# A nanobody against a Flavobacteriales carboxypeptidase regulatory-like domain

The binder covered a patch of strands and adjoining loops on a carboxypeptidase regulatory-like domain-containing protein from a Flavobacteriales bacterium. The strands offered hydrophobic side chains and serines, while the loops carried both acidic and basic groups. All structures and binding outcomes described here were computed, and none was measured.

Target sequence: MLRVLLFPFLFATAFLQAQTAKLDLLNSVQVQGFVSDSLTGKPVYDCLVEYYTIEGQRKAVSSVNEDGRYSMFIPVGKPFELRITKENGYCEMRRNVEAVPFGVKEFRKDLYLQPHALHP

Starting nanobody sequence: QVQLQESGGGSVQAGGSLRLSCVASGSITNFELMDWYRQAPGKQRELVAGIAIGGNTMYGDFVKGRFTISRDNAKNTVYLQMDSLKPEDTAVYYCAAVTGPPTEPAKRYWGHGTQVTVSS

Predicted starting complex, target first:
Amino acid sequence: MLRVLLFPFLFATAFLQAQTAKLDLLNSVQVQGFVSDSLTGKPVYDCLVEYYTIEGQRKAVSSVNEDGRYSMFIPVGKPFELRITKENGYCEMRRNVEAVPFGVKEFRKDLYLQPHALHP
Amino acid sequence: QVQLQESGGGSVQAGGSLRLSCVASGSITNFELMDWYRQAPGKQRELVAGIAIGGNTMYGDFVKGRFTISRDNAKNTVYLQMDSLKPEDTAVYYCAAVTGPPTEPAKRYWGHGTQVTVSS
């Protein structure tokens, strides 16, 4: 009697947790792209791409590889901000991005850093 | 304050394998991203691999499937399994760890580096 009740309860709990994880994956999108020098078009790397909610909370970060590529998983359906701070030679980049629609699995967003010599 | 200590470097013949480890210690123990970088003499430091707290990974294109990054969050440790090593992989390998919320902006801490030498 008790063993039968505990078994359905444990199974239902694990099933609910699995369904929650699936919903989170369905509500995520892979945002990826290239970080480039806005003047020369060459890759900019050895920096971080940071995802911020519109409320100003950082929720994800990506490194940038030697080709300037970055990638991260973020929620769909909400607008957000991407930021890069790179010491030496570049202005801070901030880019507001419109919400990615539900059902989109991959979204490309290329980012451009302005050399500080062009920034007054 | 955060300290990162690499281990596992050394000399191997081409085609050999090495496993690097990096342990983080100090007052901060929750890292959103842990990375391996490398720098050869006369070259710019470049990302080898990165792994986010959720398990998402990124690799430098030069890795071509030869290296595998992993982490043990309970131990604040990141690993780099390097297989099929080539002389071109000779460099100082650096561990890096990136703070998670509520630290803003993201702060990147660096290890001291460990030498990897691959001979023909």

Numbering is sequential along each chain rather than following an antibody scheme. In the starting model, the binder's CDR1 lay over target Ala60 to Ser63, CDR2 met target Tyr70, Ser71 and Phe73, and CDR3 reached target Asp46, Leu48 and Arg58. The framework also took part, touching target Tyr45, Asp46, Ser63, Asn65 and Glu66. Every replacement was made on the binder's running best, initially the starting sequence.

## 1. Positions 56 and 100

In the variant with serine in place of Asn56 and aspartate in place of Gly100, predicted recognition of the target was far poorer. Asn56 in CDR2 had rested against target Phe73, while Gly100 in CDR3 had only grazed target Arg58. The variant could not be placed reliably on the target. A shorter side chain may have lost packing, or the loop may have needed glycine's flexibility, but the two effects could not be separated.

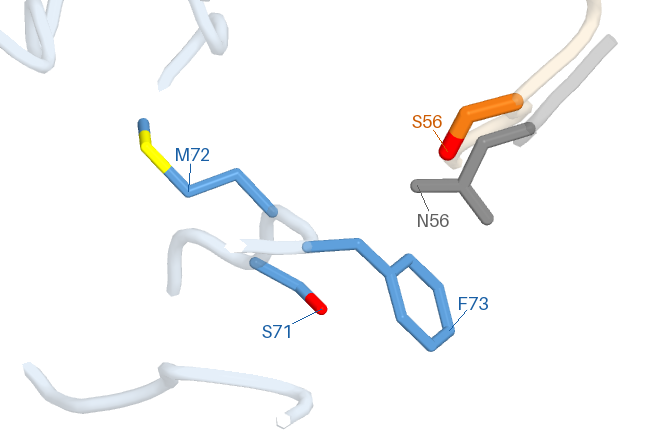
Serine in place of Asn56 near target Ser71, Met72 and Phe73, with the old side chain gray, the new one orange and target residues blue. The close-ups each come from a single predicted structure, whose polar contacts are dashed; the text follows the consensus of the predictions, so the two can differ.

## 2. Position 33

Phenylalanine in place of Leu33 sent predicted binding far below the running best. This CDR1 leucine had lain against target Val61, Ser62 and Ser63, and no dependable complex emerged without it. Both side chains are hydrophobic, so the likelier problem was fitting a broad, rigid ring against the strand.

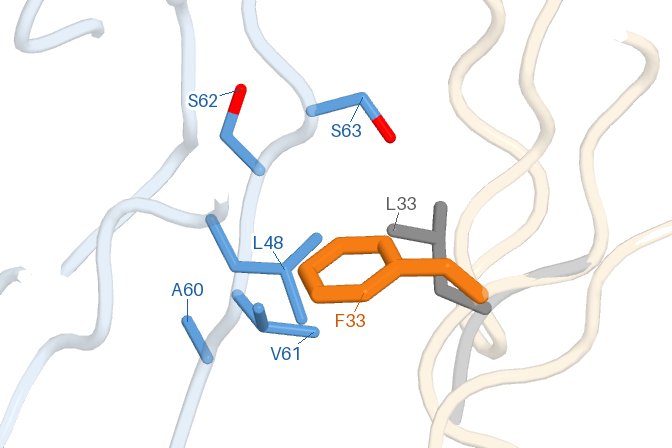
Phenylalanine in place of Leu33, overlaid near target Leu48, Val61, Ser62 and Ser63.

## 3. Position 59

There was reason to expect that phenylalanine in place of Tyr59 made binding stronger. Tyr59 in CDR2 had scarcely reached target Asn65, whereas Phe59 hydrogen-bonded to it through its backbone. The binder's Asp61 also gained a hydrogen bond to Asn65.

The replacement removed only a hydroxyl, and neither new bond involved the ring. The benefit was therefore probably indirect, perhaps from this stretch settling closer to the target loop. The variant became the running best.

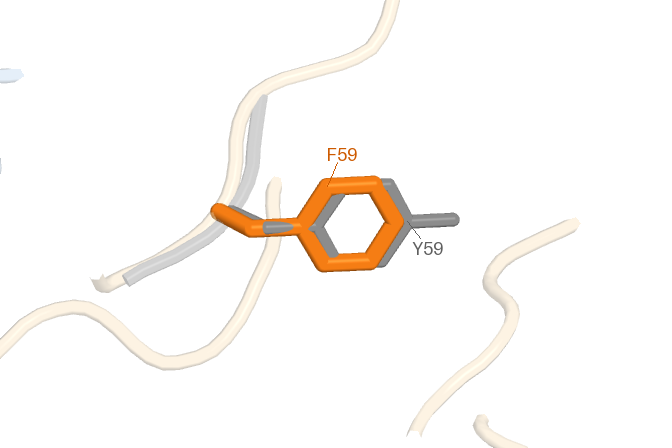
Phenylalanine in place of Tyr59, with no target residue near enough to be drawn.

## 4. Position 105

With alanine in place of Pro105, modelled recognition was much poorer. The CDR3 proline had made only glancing contact with target Glu50, Tyr52 and Arg58, yet the variant's position on the target was uncertain. Such light contacts did not explain the loss. Proline restricts the backbone, so it may have held the loop in a useful shape.

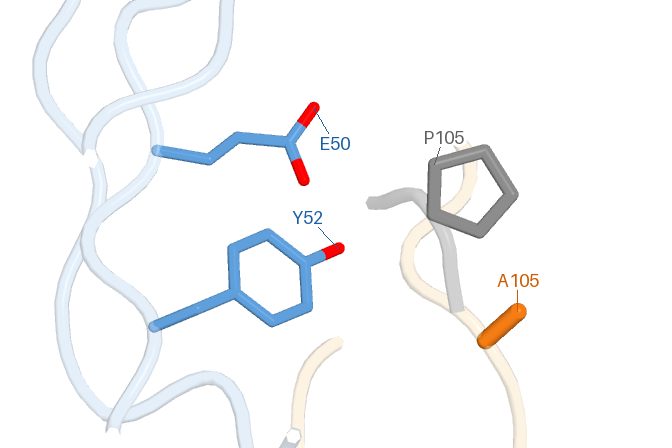
Alanine in place of Pro105, overlaid near target Glu50 and Tyr52.

## 5. Position 33

Phenylalanine in place of Leu33, now alongside Phe59, put computed binding well below the running best. Leucine had packed against target Val61 and Ser62 in this background, and the ring again left no trustworthy pose. The change in CDR2 had apparently made no extra room at CDR1.

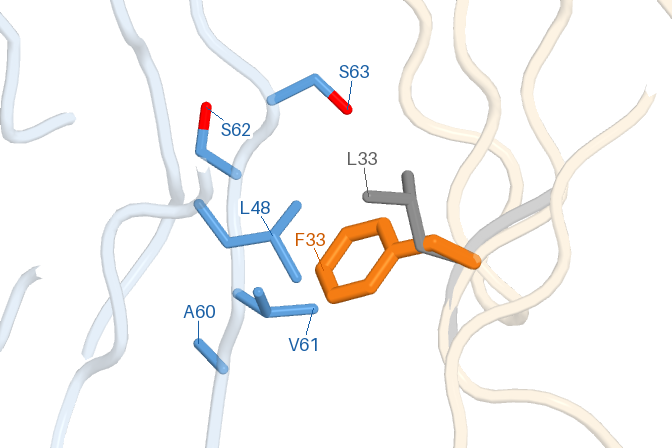
Phenylalanine in place of Leu33, superimposed beside target Leu48, Val61, Ser62 and Ser63.

## 6. Position 105

Lysine in place of Pro105 was expected to make binding much weaker. A lysine might in principle have paired with target Glu50, which the proline had brushed, though target Arg58 was also close. No credible complex was obtained. Since small, neutral alanine had fared similarly, loss of proline was a simpler explanation than charge.

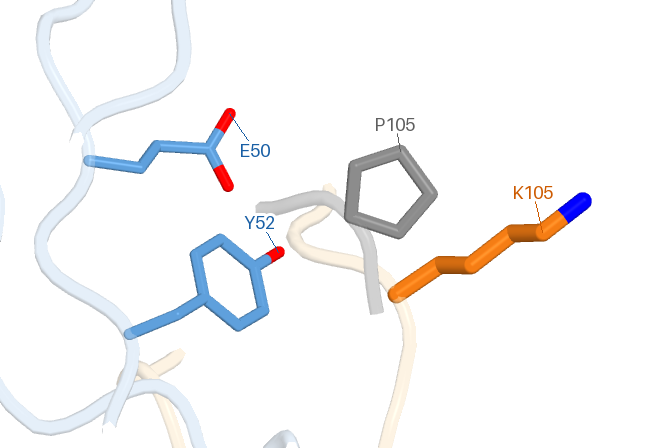
Lysine in place of Pro105, overlaid near target Glu50 and Tyr52.

## 7. Position 105

In the variant with tyrosine in place of Pro105, predicted recognition was far poorer. An aromatic ring could conceivably have stacked on target Tyr52 or Arg58, where proline made little contact, but the binding mode was unresolved. Small, charged and aromatic replacements had all lost heavily, which pointed to a structural role for the proline.

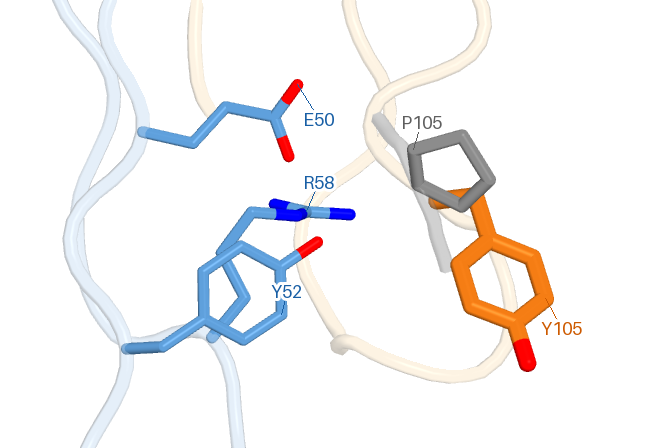
Tyrosine in place of Pro105, overlaid near target Glu50, Tyr52 and Arg58.

## 8. Positions 35 and 59

Arginine in place of Asp35, with glutamate in place of Phe59, drove predicted binding sharply down. Asp35 in CDR1 had hydrogen-bonded to target Ser63, and the Phe59 backbone to target Asn65. Neither bond could be assessed in the variant, whose placement was unreliable. Arginine may have crowded the strand, or glutamate may have unsettled CDR2 near the target's acidic Glu66 and Asp67.

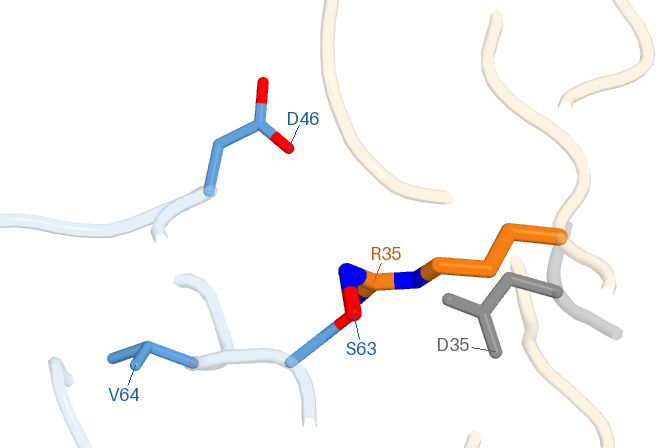
Arginine in place of Asp35 near target Asp46, Ser63 and Val64.

## 9. Positions 58 and 101

There was reason to expect much weaker binding with aspartate in place of Met58 and tryptophan in place of Pro101. The binder's Met58 in CDR2 had lain against target Arg69 and Tyr70, and Pro101 in CDR3 against target Arg58. The variant found no convincing pose. Aspartate gave up a flexible nonpolar chain and tryptophan added considerable bulk, so either could have been responsible.

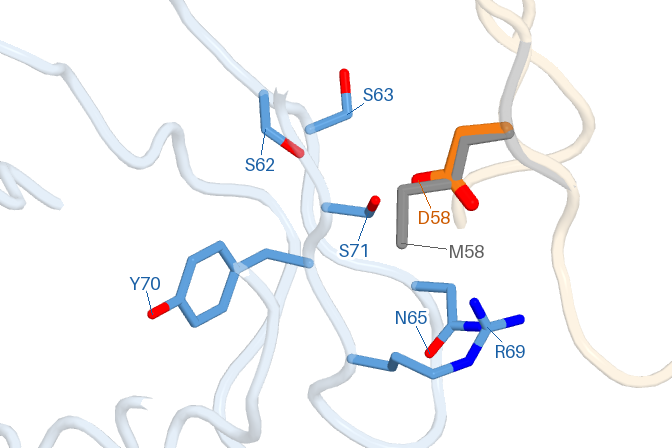
Aspartate in place of binder Met58, overlaid near target Asn65, Arg69, Tyr70 and Ser71.

## 10. Positions 35 and 101

With serine in place of Asp35 and aspartate in place of Pro101, predicted recognition was better. Ser35 only skimmed target Ser63, giving up the earlier hydrogen bond. At position 101, packing against target Arg58 gave way to a hydrogen bond from the binder's backbone. The binder's Pro102 gained a main-chain-to-main-chain hydrogen bond with Arg58, and the Glu104 backbone bonded to target Tyr52. Meanwhile, the binder's Glu32 lost its packing on target Ala60 and its bonds to the backbone of Ala60 and Val61.

The interface thus traded CDR1 contacts for CDR3 contacts. Removing Pro101 may have let the loop adjust around Arg58, although Asp101 formed no salt bridge with it. Neither replacement was tested alone, and both were carried forward in the new running best.

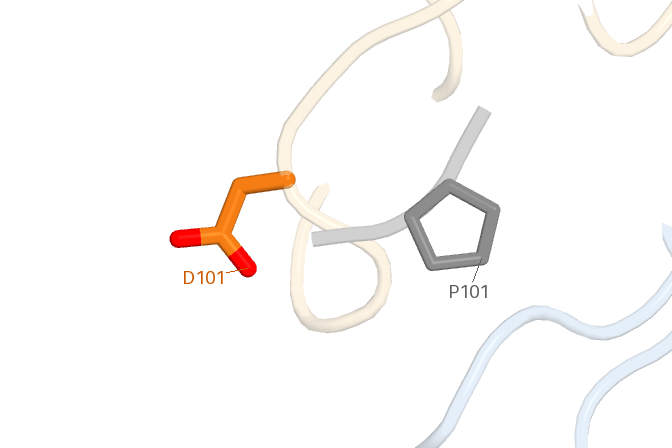
Aspartate in place of Pro101, overlaid with no target residue near enough to be drawn.

## 11. Position 100

Glutamate in place of Gly100 left modelled binding far below the running best. The glycine backbone had by then been hydrogen-bonded to target Arg58, and the variant had no well-defined pose despite offering a complementary charge. The loop probably needed glycine's small size or backbone freedom. That would also fit the first variant, which had aspartate here.

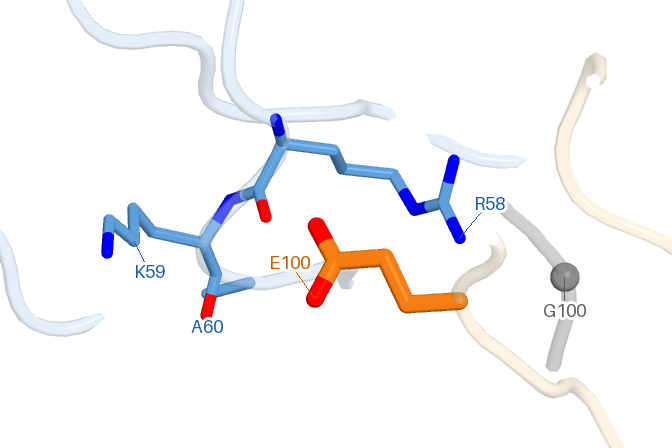
Glutamate in place of Gly100, overlaid near target Arg58, Lys59 and Ala60.

## 12. Positions 58 and 104

Arginine in place of both Met58 and Glu104 was expected to weaken binding greatly. The methionine had packed along target Arg69, Tyr70 and Ser71, and the Glu104 backbone in CDR3 had bonded to target Tyr52 and Arg58. The variant's docking was too uncertain to interpret. Each replacement put positive charge near a target arginine, making repulsion plausible at either site.

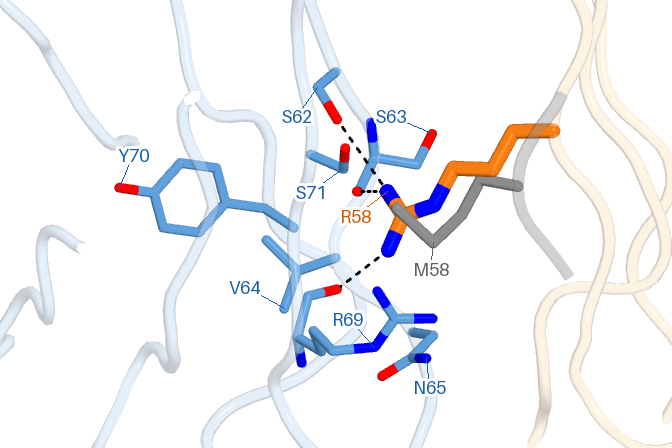
Arginine in place of binder Met58 near target Asn65, Arg69, Tyr70 and Ser71.

## 13. Position 33

In the variant with arginine in place of Leu33, computed recognition was much poorer. Leucine had retained its contact with target Val61, while arginine yielded no reliable arrangement. Together with the phenylalanine results, this suggested a confined spot suited to a modest aliphatic side chain.

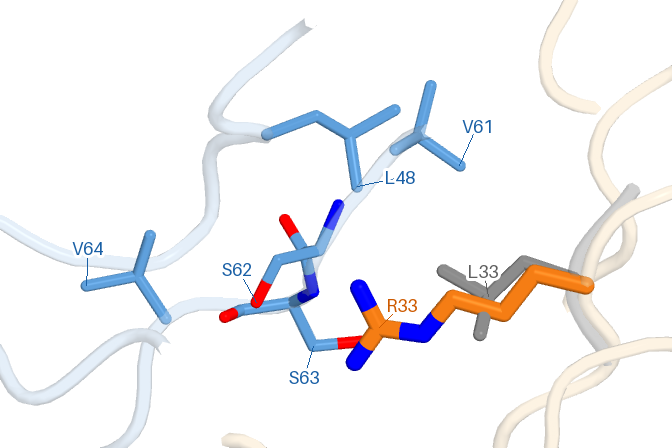
Arginine in place of Leu33, overlaid near target Leu48, Val61, Ser62 and Ser63.

## 14. Positions 101 and 102

Glutamate in place of Asp101, with asparagine in place of Pro102, left predicted binding about level with the running best. Glu101 kept the backbone hydrogen bond to target Arg58, as suited a contact that did not use the side chain. Asn102 lost the proline's main-chain bond and only lightly touched Arg58. This part of CDR3 seemed more tolerant than positions 100 and 105, but the pair was not adopted.

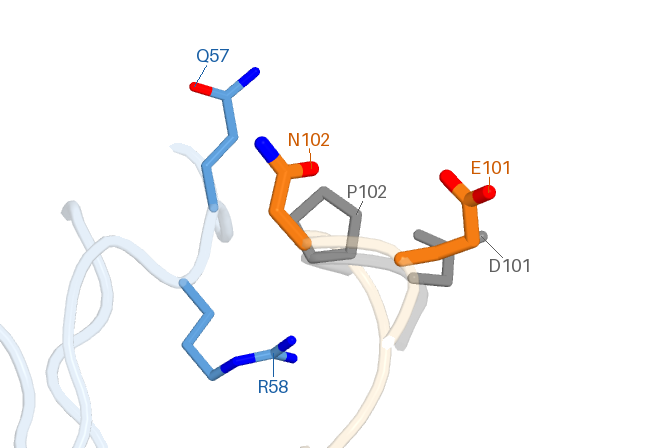
Glutamate in place of Asp101 and asparagine in place of Pro102 near target Gln57 and Arg58.

## 15. Positions 98 and 104

There was reason to expect far weaker binding with methionine in place of Val98 and tyrosine in place of Glu104. The binder adopted a different pose. Met98 in CDR3 still packed against target Leu48, as valine had, but Tyr104 lost the backbone bonds to target Tyr52 and Arg58 and merely brushed the latter. Either larger side chain could have displaced the loop.

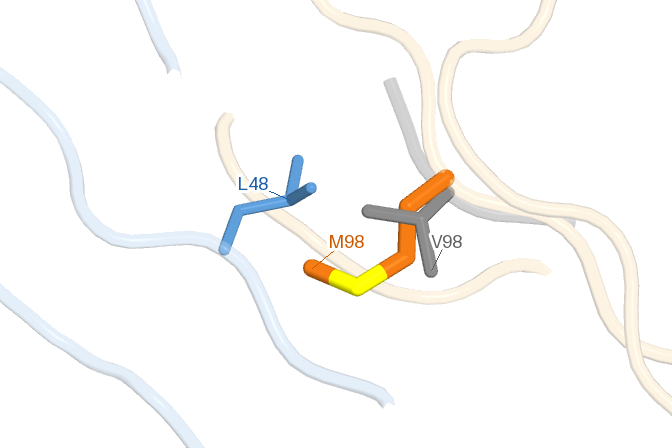
Methionine in place of Val98, overlaid beside target Leu48.

## 16. Position 56

With aspartate in place of Asn56, predicted recognition was essentially intact. Aspartate, nearly identical in shape, lay against target Phe73 as asparagine had. The contact appeared indifferent to the added charge, and the running best kept Asn56.

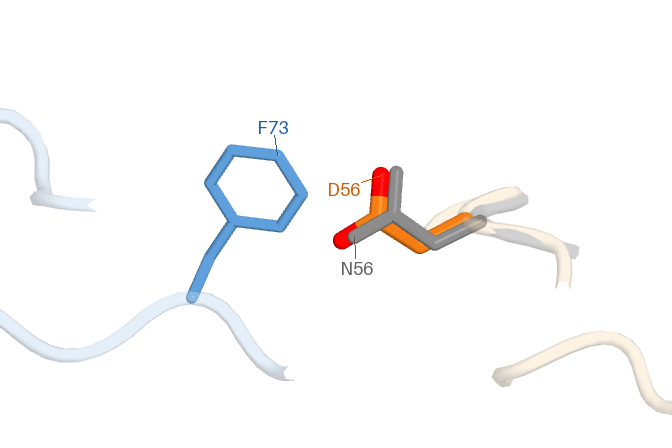
Aspartate in place of Asn56 beside target Phe73.

## What the predictions favored

The best design was variant 10, which carried Ser35, Phe59 and Asp101. Its interface was modelled with confidence, and its predicted binding was far better than that of the starting nanobody.

Final nanobody sequence: QVQLQESGGGSVQAGGSLRLSCVASGSITNFELMSWYRQAPGKQRELVAGIAIGGNTMFGDFVKGRFTISRDNAKNTVYLQMDSLKPEDTAVYYCAAVTGDPTEPAKRYWGHGTQVTVSS

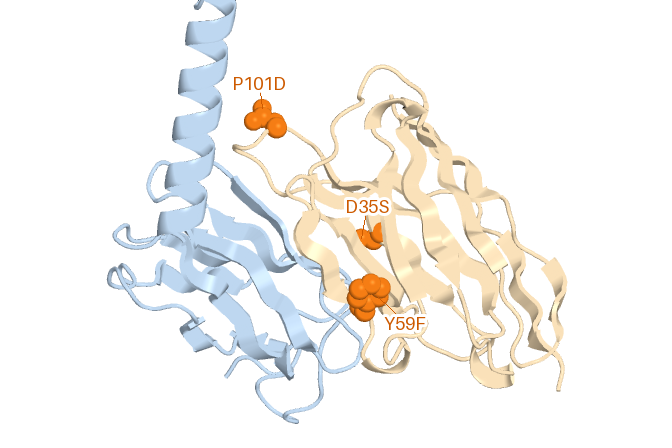
The final complex, with the target pale blue, the binder pale orange and side chains that differ from the start as orange spheres.

The predictions favored a CDR3 that met the target largely through its backbone. Binder residues 100, 101, 102 and 104 hydrogen-bonded to target Arg58, residue 104 also to Tyr52, and residue 106 to Glu50. Gly100 and Pro105 were worth keeping, probably for loop shape, while either acidic residue served at 101.

Packing came from medium-sized binder side chains: Leu33 on target Val61, Val98 on Leu48, Leu47 on Ser63 and Asn65, Met58 along Arg69 to Ser71, and asparagine or aspartate at 56 on Phe73. Phenylalanine was preferred to tyrosine at 59, where the backbone bonded to target Asn65. Salt bridges joined binder Glu32 to target Arg58, binder Arg45 and Arg108 to target Asp46, and binder Asp61 to target Arg69, though none of these binder residues was varied. Asp61 also remained near the like charges of target Glu66 and Asp67.

The predictions argued most clearly against larger residues at binder position 33, an acidic side chain at 100 and replacing Pro105. Arginine at 35, a charge at 58 or 59, tryptophan at 101, methionine at 98 and arginine or tyrosine at 104 were also suspect, but each had been tried only as part of a pair.